# Mutating a minibinder against the BRCT domain of rice DNA polymerase lambda

The starting design is a minibinder of 66 residues with three helices. It rests its first and third helices, along with the loop leading into the third, against a largely helical patch on the BRCT domain of DNA polymerase lambda from Oryza sativa subsp. japonica. All structures and binding outcomes described here are computed, not measured.

Target sequence: DPDGMFRGVSAFVVPHAVQSRRLEVWKQRLAQMGGRVQEKLAAKGGGGAVTHVLAADAKALLRELDAAWLHRFRGSVVSFEWLEECLKSGERLPEHKFAI

Starting binder sequence: MEELLKKVFDSETVDEALENIDELLAVVEEKEAEGEKISQPFKSALRALKRELEKEKEEAEREANQ

In silico complex, binder last:
């Protein structure tokens, strides 16, 4: 749905510390509501840039992403709680409240 | 910095991991004092990792006291 609440969201979902089934549900919800799920961090082009990184916690995040990538990243790094609360409320909530 | 982060993950004990993360945070402070810009998401993640390790230590101490 291109008019969904995640319109303009291009997310990389960190898989560590989360069951594969739950990851798939979250990815599906993002896509259903207008978001784009990036399967690789090296997505090319300005239009393919990741805007959001979602992770279970800091350990999962730092296991997946190297420090150099994080140094250059200008988007939102949030816990999965952001996604869950957005889905419960039906609206896109402020990312800074869920920052890792 | 990447080598220190690897040491944190390769630590055998939570106490060792906490020592290594403290060393890494000290290096980050040194680089900032020298004028290097360190991204806020990276610093936030390091601080969060330390809090996670502190919780692991508290849980381990509670289990040892049962």
């Amino acid at each position: 749905d291109p008019d969904g609440m995640f319109r303009g969201v291009s997310a990389f979902v960190v898989p560590h510390a989360v069951q594969s089934r739950r990851l798939e549900v979250w990815k599906q919800r993002l896509a259903q509501m207008g978001g784009r799920v990036q399967e690789k961090l090296a997505a090319k082009g300005g239009g393919g840039a990741v805007t959001h990184v979602l992770a279970a916690d800091a350990k999962a995040l730092l296991r997946e992403l190297d420090a150099a990538w994080l140094h250059r990243f200008r988007g939102s790094v949030v816990s999965f709680e952001w996604l869950e609360e957005c889905l419960k409320s039906g609206e896109r909530l402020p990312e800074h409240k869920f920052a890792i | 910095m990447e080598e220190l982060l690897k040491k944190v993950f390769d630590s055998e004990t939570v106490d060792e991991a906490l020592e290594n993360i403290d060393e890494l945070l000290a290096v980050v402070e040194e680089k900032e004092a020298e004028g290097e810009k360190i991204s806020q998401p990276f610093k936030s993640a390091l601080r969060a990792l330390k809090r996670e390790l502190e919780k692991e230590k508290e849980e381990a101490e509670r289990e040892a006291n049962q």

At the centre of the site is target L62, surrounded by binder residues L5, F9, F42, A45 and L49. On one side, binder S39 hydrogen bonds to the backbone of target L70 and lies against target H71. On the other, binder E52 hydrogen bonds to the backbone of target A58 and K59. Binder S44 and A48 meet target I100, the first through a hydrogen bond to its backbone and the second by packing.

Each round mutates the best design so far, called the reference, and compares the variant with it.

## Round 1: I38D

Binder I38, in the loop, only grazes target H71. Replacing it with aspartate leaves predicted affinity about the same, and the reference stays.

D38 has no steady target contact. Elsewhere, binder M1 meets target H71 and binder E2 approaches the like-charged target D66, while binder L5, S39 and E52 lose contacts with target L62, L70 and D57, respectively. These gains and losses may offset one another.

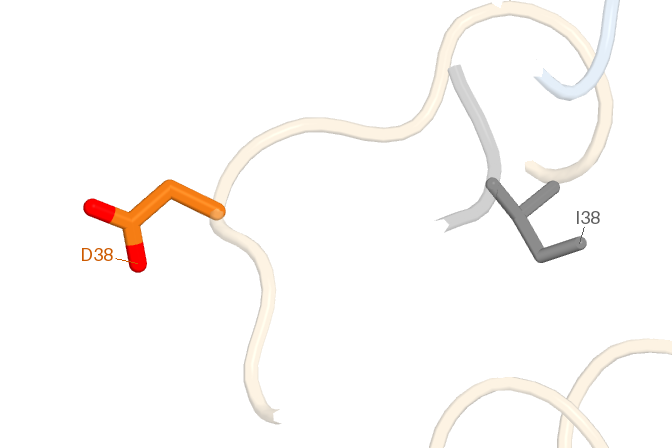
I38D with the old binder laid onto the new pose, the old side chain in gray and the new in orange; target residues, blue in the close-ups, are too distant to be drawn here. Here and below, any dashes link polar atoms that lie close in one sampled model; the text follows the consensus of the predictions, so the two can differ.

## Round 2: F42M, S44I and A48L

All three mutations lie in helix 3. Binder F42 packs against target L62, A67 and L70, while binder S44 and A48 engage target I100. The variant is far inferior by the score and is discarded.

It has no reliable pose from which to read contacts. Isoleucine lacks serine's hydroxyl, leucine needs more room than alanine, and methionine is more flexible than phenylalanine. Any of these differences could contribute.

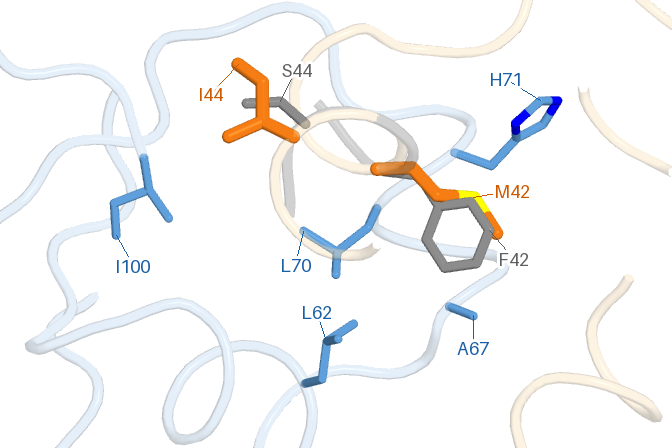
F42M and S44I, shown with target L62, A67, L70, H71 and I100.

## Round 3: E2W and F42Q

Binder E2, in helix 1, brushes target A67 and A68 and becomes tryptophan. Binder F42, on the nonpolar patch of target L62, A67 and L70, becomes glutamine. Predicted affinity is much lower, so neither mutation is kept.

The binder cannot be placed with confidence. A polar amide would find few hydrogen bond partners among those nonpolar side chains, although the bulky tryptophan may also be responsible.

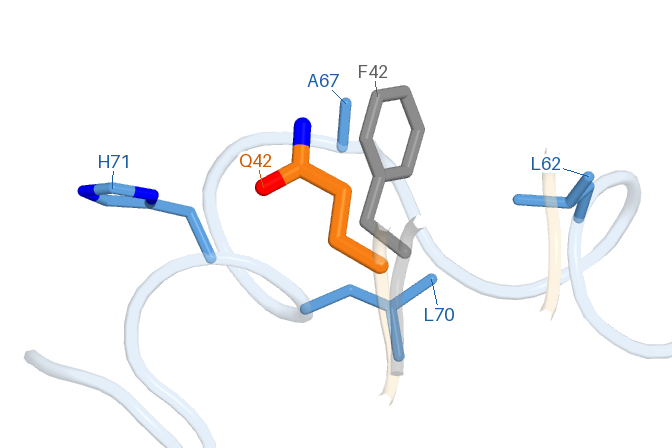
F42Q beside target L62, A67, L70 and H71.

## Round 4: F9I and F42S

Two binder rings are replaced together: F9 in helix 1, which touches target K59, L62 and R63, and F42, which touches target L62, A67 and L70. The modelled interaction gets far weaker, and the reference is unchanged.

No dependable pose emerges. A small polar serine could leave the nonpolar patch poorly covered, but its effect cannot be separated from that of isoleucine at position 9.

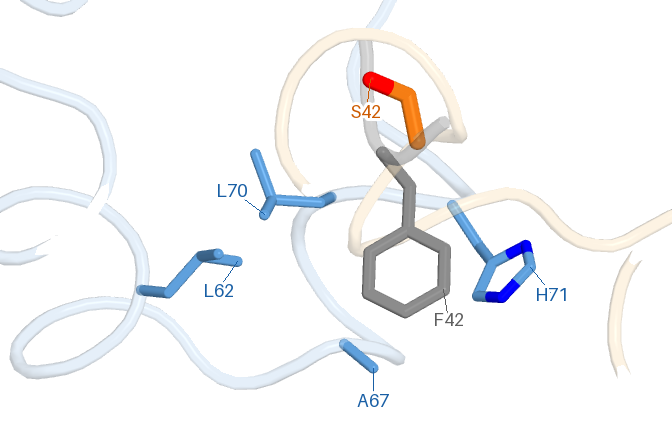
F42S, with the variant laid onto the earlier design's pose, among target L62, A67, L70 and H71.

## Round 5: I38V and E56G

Binder I38 makes only glancing contact with target H71, as does binder E56, in helix 3, with target K59. With valine and glycine in their places, the design is far inferior by the score and is set aside.

Its pose is uncertain, and such light original contacts do not explain the loss. Glycine may destabilize the helix, and it removes a negative charge near the target lysine. The valine is not tested alone, however.

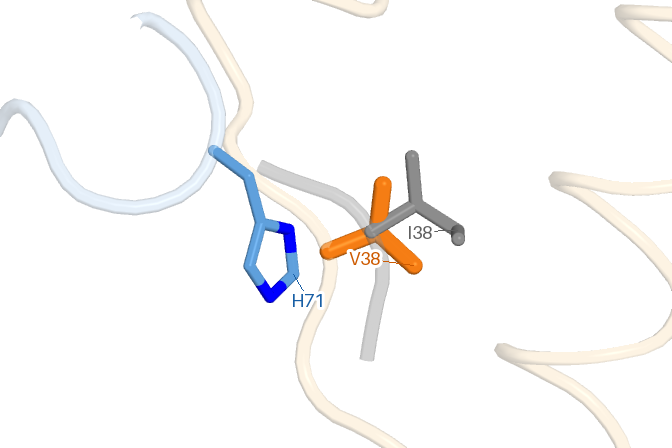
I38V next to target H71.

## Round 6: P41L and E52F

Binder P41, early in helix 3, skims target F73 and V77. Binder E52 lies against target D57 and A58 and hydrogen bonds to the backbone of target A58 and K59. Introducing leucine and phenylalanine makes predicted affinity much lower, and both are dropped.

There is no trustworthy model of this complex. Phenylalanine cannot make the glutamate's hydrogen bonds, which is a plausible cost, and the added bulk at position 41 may be another.

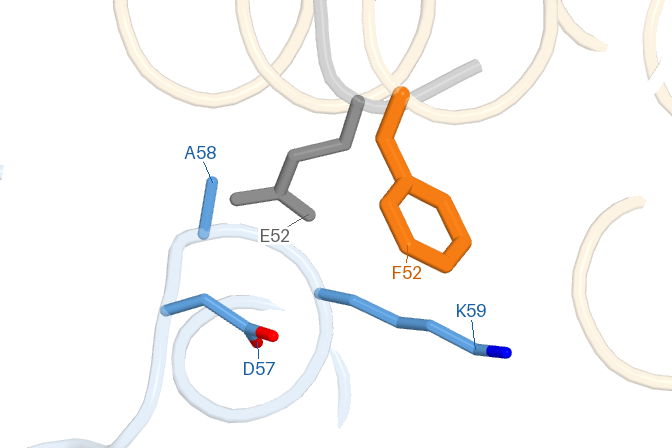
E52F with target D57, A58 and K59.

## Round 7: A48I

Binder A48 rests its methyl group against target I100. When it alone becomes isoleucine, the modelled interaction gets much weaker, so alanine stays.

The variant cannot be positioned reliably. A likely explanation is that helix 3 passes too close to the target here to admit a larger, branched side chain. This also fits round 2, which includes A48L. A nonpolar contact does not necessarily benefit from a larger nonpolar residue.

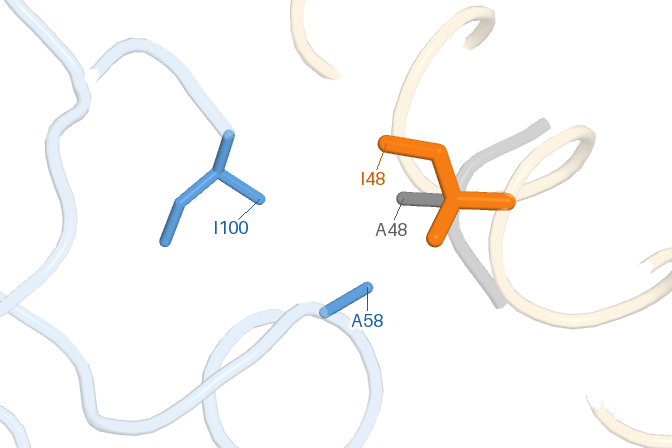
A48I alongside target A58 and I100.

## Round 8: L5F, I38S and P41F

Binder L5, in helix 1, packs against target L62. Binder I38 lightly touches target H71, and binder P41 does the same with target F73 and V77. The triple mutant is inferior by the score and is not retained.

Its placement is again doubtful. The two new rings might crowd the interface, but no single mutation can be blamed.

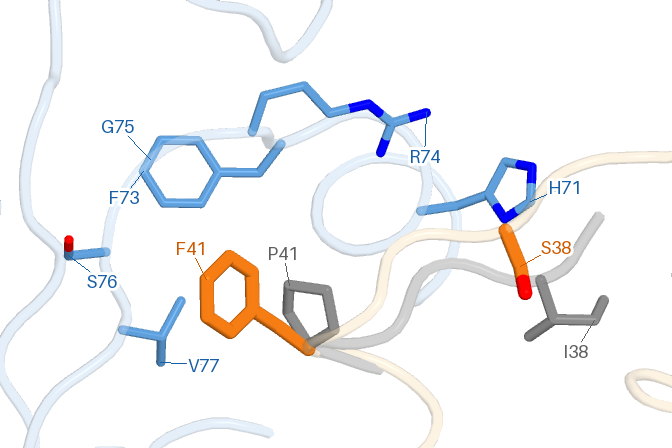
P41F and I38S, with target H71, F73, R74, G75, S76 and V77.

## Round 9: F9L

The ring of binder F9 lies across target K59, L62 and R63. With leucine in its place, predicted affinity is higher, and this variant becomes the reference.

L9 confines its packing to target R63, and its backbone forms a hydrogen bond to that residue. Binder E2 also comes near the like-charged target D66. The smaller side chain may let helix 1 settle into a better position against the arginine, suggesting that fit matters more here than the extent of contact.

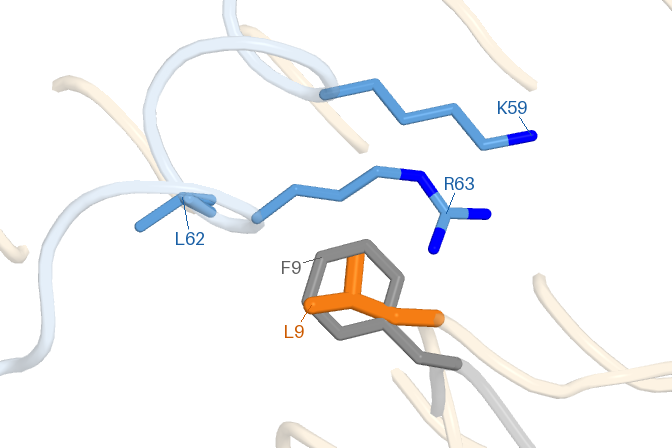
F9L against target K59, L62 and R63.

## Round 10: P41F and L46Y

In the new reference, binder P41 just reaches target L70 and F73, and binder L46, also in helix 3, just reaches target L62. Making both aromatic leaves the design far inferior by the score, and the pair is rejected.

No clear pose is obtained. Large rings may not fit at these margins. Every variant with a bulky residue at position 41 has fared poorly, though always in the company of other mutations.

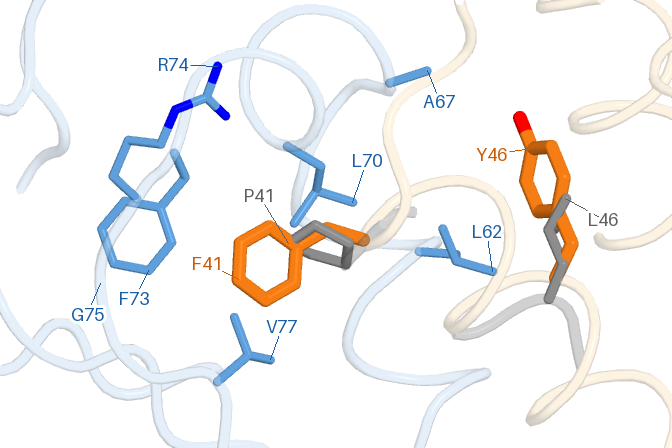
P41F and L46Y, with target L62, A67, L70, F73, R74, G75 and V77.

## Round 11: S39V

In the binder loop, S39 hydrogen bonds to the backbone of target L70. It also packs against target H71 and bonds to it through its own backbone. The modelled interaction gets weaker with valine, so serine is kept.

V39 still touches target H71, but the hydrogen bonds are gone. A new contact between binder L9 and target L62 apparently does not compensate. The serine hydroxyl probably helps anchor the loop in a way that a nonpolar group cannot.

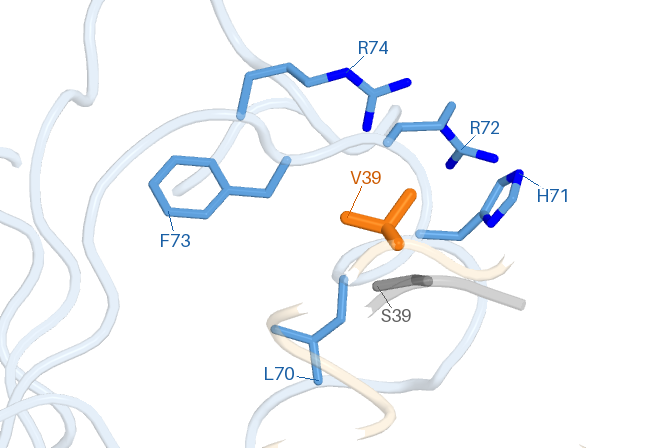
S39V near target L70, H71, R72, F73 and R74.

## Round 12: E52Q

Binder E52 bonds to the backbone of target A58 and K59 and packs against target A58 and D57, the latter sharing its negative charge. Glutamine has a similar shape and no charge. Predicted affinity is lower, and the reference keeps glutamate.

Q52 retains the bonds to the backbone and adds one to target D57. It no longer packs against target A58, however, and binder S44 loses its bond to target I100. A carboxylate may be the better partner for backbone NH groups at the start of a target helix, enough to outweigh the nearby like charge.

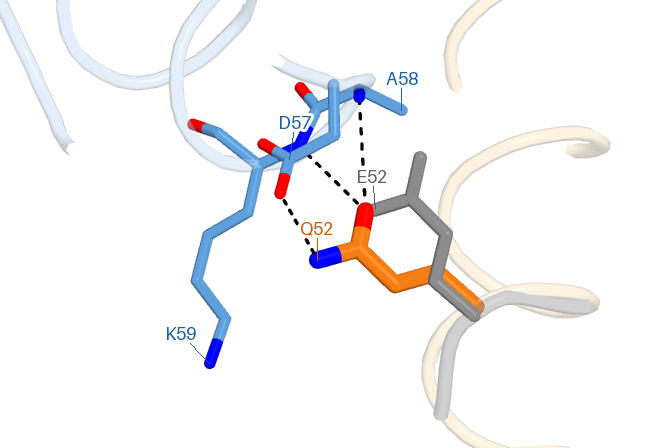
E52Q beside target D57, A58 and K59.

## Round 13: P41A, E54Q and E63M

Of these three binder residues in helix 3, P41 grazes target L70 and F73, while E54 and E63 make no steady target contact. The variant is about level with the reference by the score and is not adopted.

A41 only brushes target L70, and binder Q54 and M63 remain out of steady contact. Proline therefore seems dispensable at position 41, at least when its replacement is small.

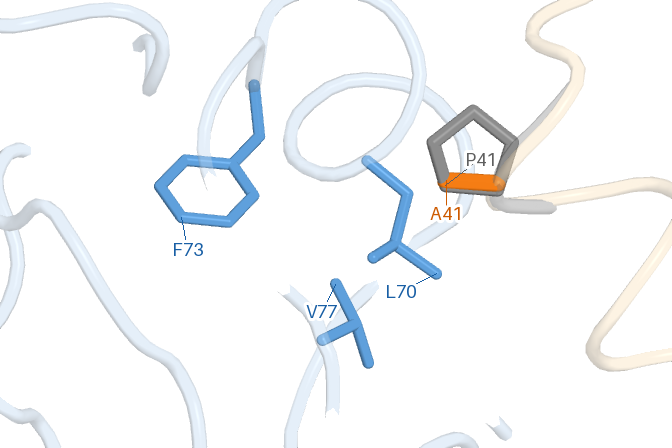
P41A with target L70, F73 and V77.

## Round 14: E23K

Binder E23 sits in helix 2 without any lasting contact with the target. Reversing its charge leaves predicted affinity essentially unchanged, and the reference stands.

K23 likewise finds no target partner, which probably explains the indifference. Binder L5 loses its packing against target L62 at no evident cost.

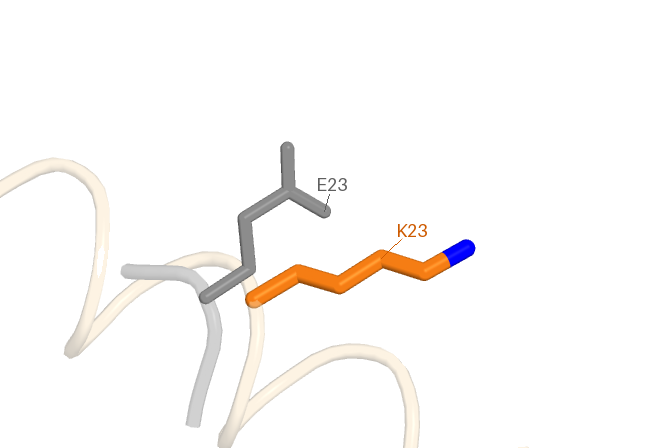
E23K, with no target residue near enough to be drawn.

## Round 15: K37D and F42L

Binder K37, in the loop, lightly touches target H71, and binder F42 covers target L62, A67 and L70. With aspartate and leucine, the modelled interaction gets stronger. Both mutations join F9L in the reference.

D37 remains at the fringe of target H71. L42 packs against target A67 and L70 but gives up L62, and binder E2 gains contact with target A67. Leucine may preserve the nonpolar contact while making room for helix 1, although this round cannot separate that effect from the charge reversal at position 37.

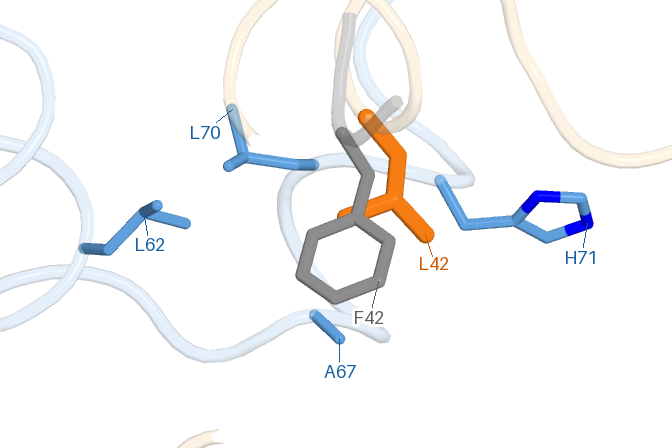
F42L among target L62, A67, L70 and H71.

## Round 16: L4E, E36D and A60L

Binder L4 is in helix 1, E36 in the loop and A60 in helix 3, and none touches the target steadily. The variant is superior by the score, so all three mutations are carried forward.

The new residues make no steady target contacts either, so direct contacts do not explain the gain. An effect on the binder's own fold or charge distribution is possible, with no way to credit one mutation.

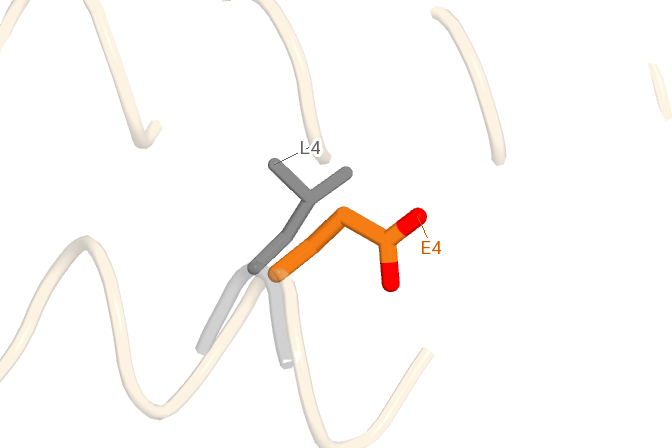
L4E, with no target residue within drawing distance.

## Round 17: L42F

Binder L42 now lies against target A67, L70 and H71, and this mutation restores the original phenylalanine. Predicted affinity is far lower, and leucine is retained.

F42 packs against target L62 and A67, leaving L70 and H71. Binder E2 loses its hydrogen bond to the backbone of target A68, and binder E56 loses its salt bridge with target K59. The ring may shift the binder enough to disturb distant contacts. This single mutation shows that leucine is favored in the present background, and suggests that F42L contributes to the gain in round 15.

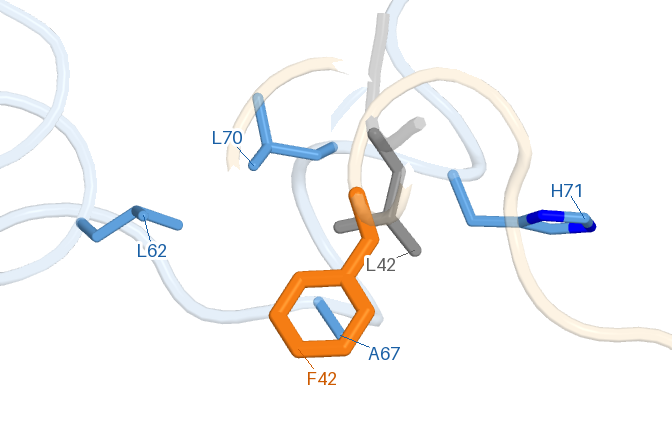
L42F with target L62, A67, L70 and H71.

## The final design: L4E, F9L, E36D, K37D, F42L and A60L

The best design overall is the reference established in round 16. It is far superior to the starting design by the score, and its interface is predicted with confidence.

Final binder sequence: MEEELKKVLDSETVDEALENIDELLAVVEEKEAEGDDISQPLKSALRALKRELEKEKEELEREANQ

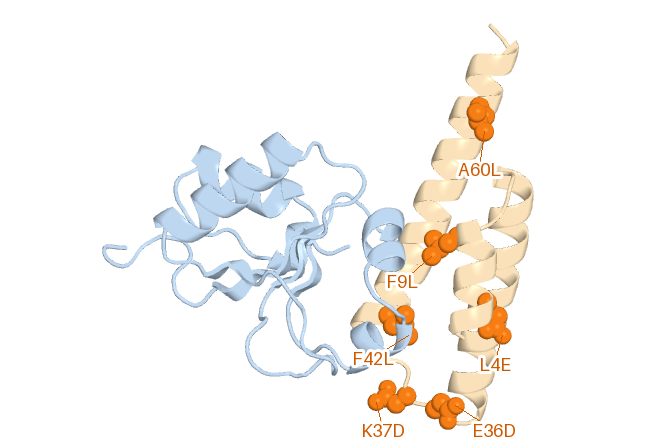
The whole final complex, with the target in pale blue, the binder in pale orange and the side chains that differ from the start as orange spheres.

## What the target asks of a binder

The predictions favor a nonpolar centre built from modest aliphatic side chains. Binder L5, A45 and L49 gather around target L62, binder L9 rests on target R63, and binder L42 covers target A67, L70 and H71. Single mutations support leucine over phenylalanine at positions 9 and 42, and alanine over isoleucine at position 48, opposite target I100.

Around this centre, the models favor polar side chains that bond to the target's backbone. The best supported are binder S39, facing target L70 and H71, and binder E52, facing target A58 and K59. The final model also links binder S44 to target I100, binder E2 to target A67 and A68, and binder E56 by a salt bridge to target K59, although none of these three is mutated alone.

The predictions argue against enlarging binder A48, making S39 nonpolar or neutralizing E52. Less certainly, because the evidence comes from combined mutations, they also disfavor bulky residues at binder position 41 and polar residues at position 42.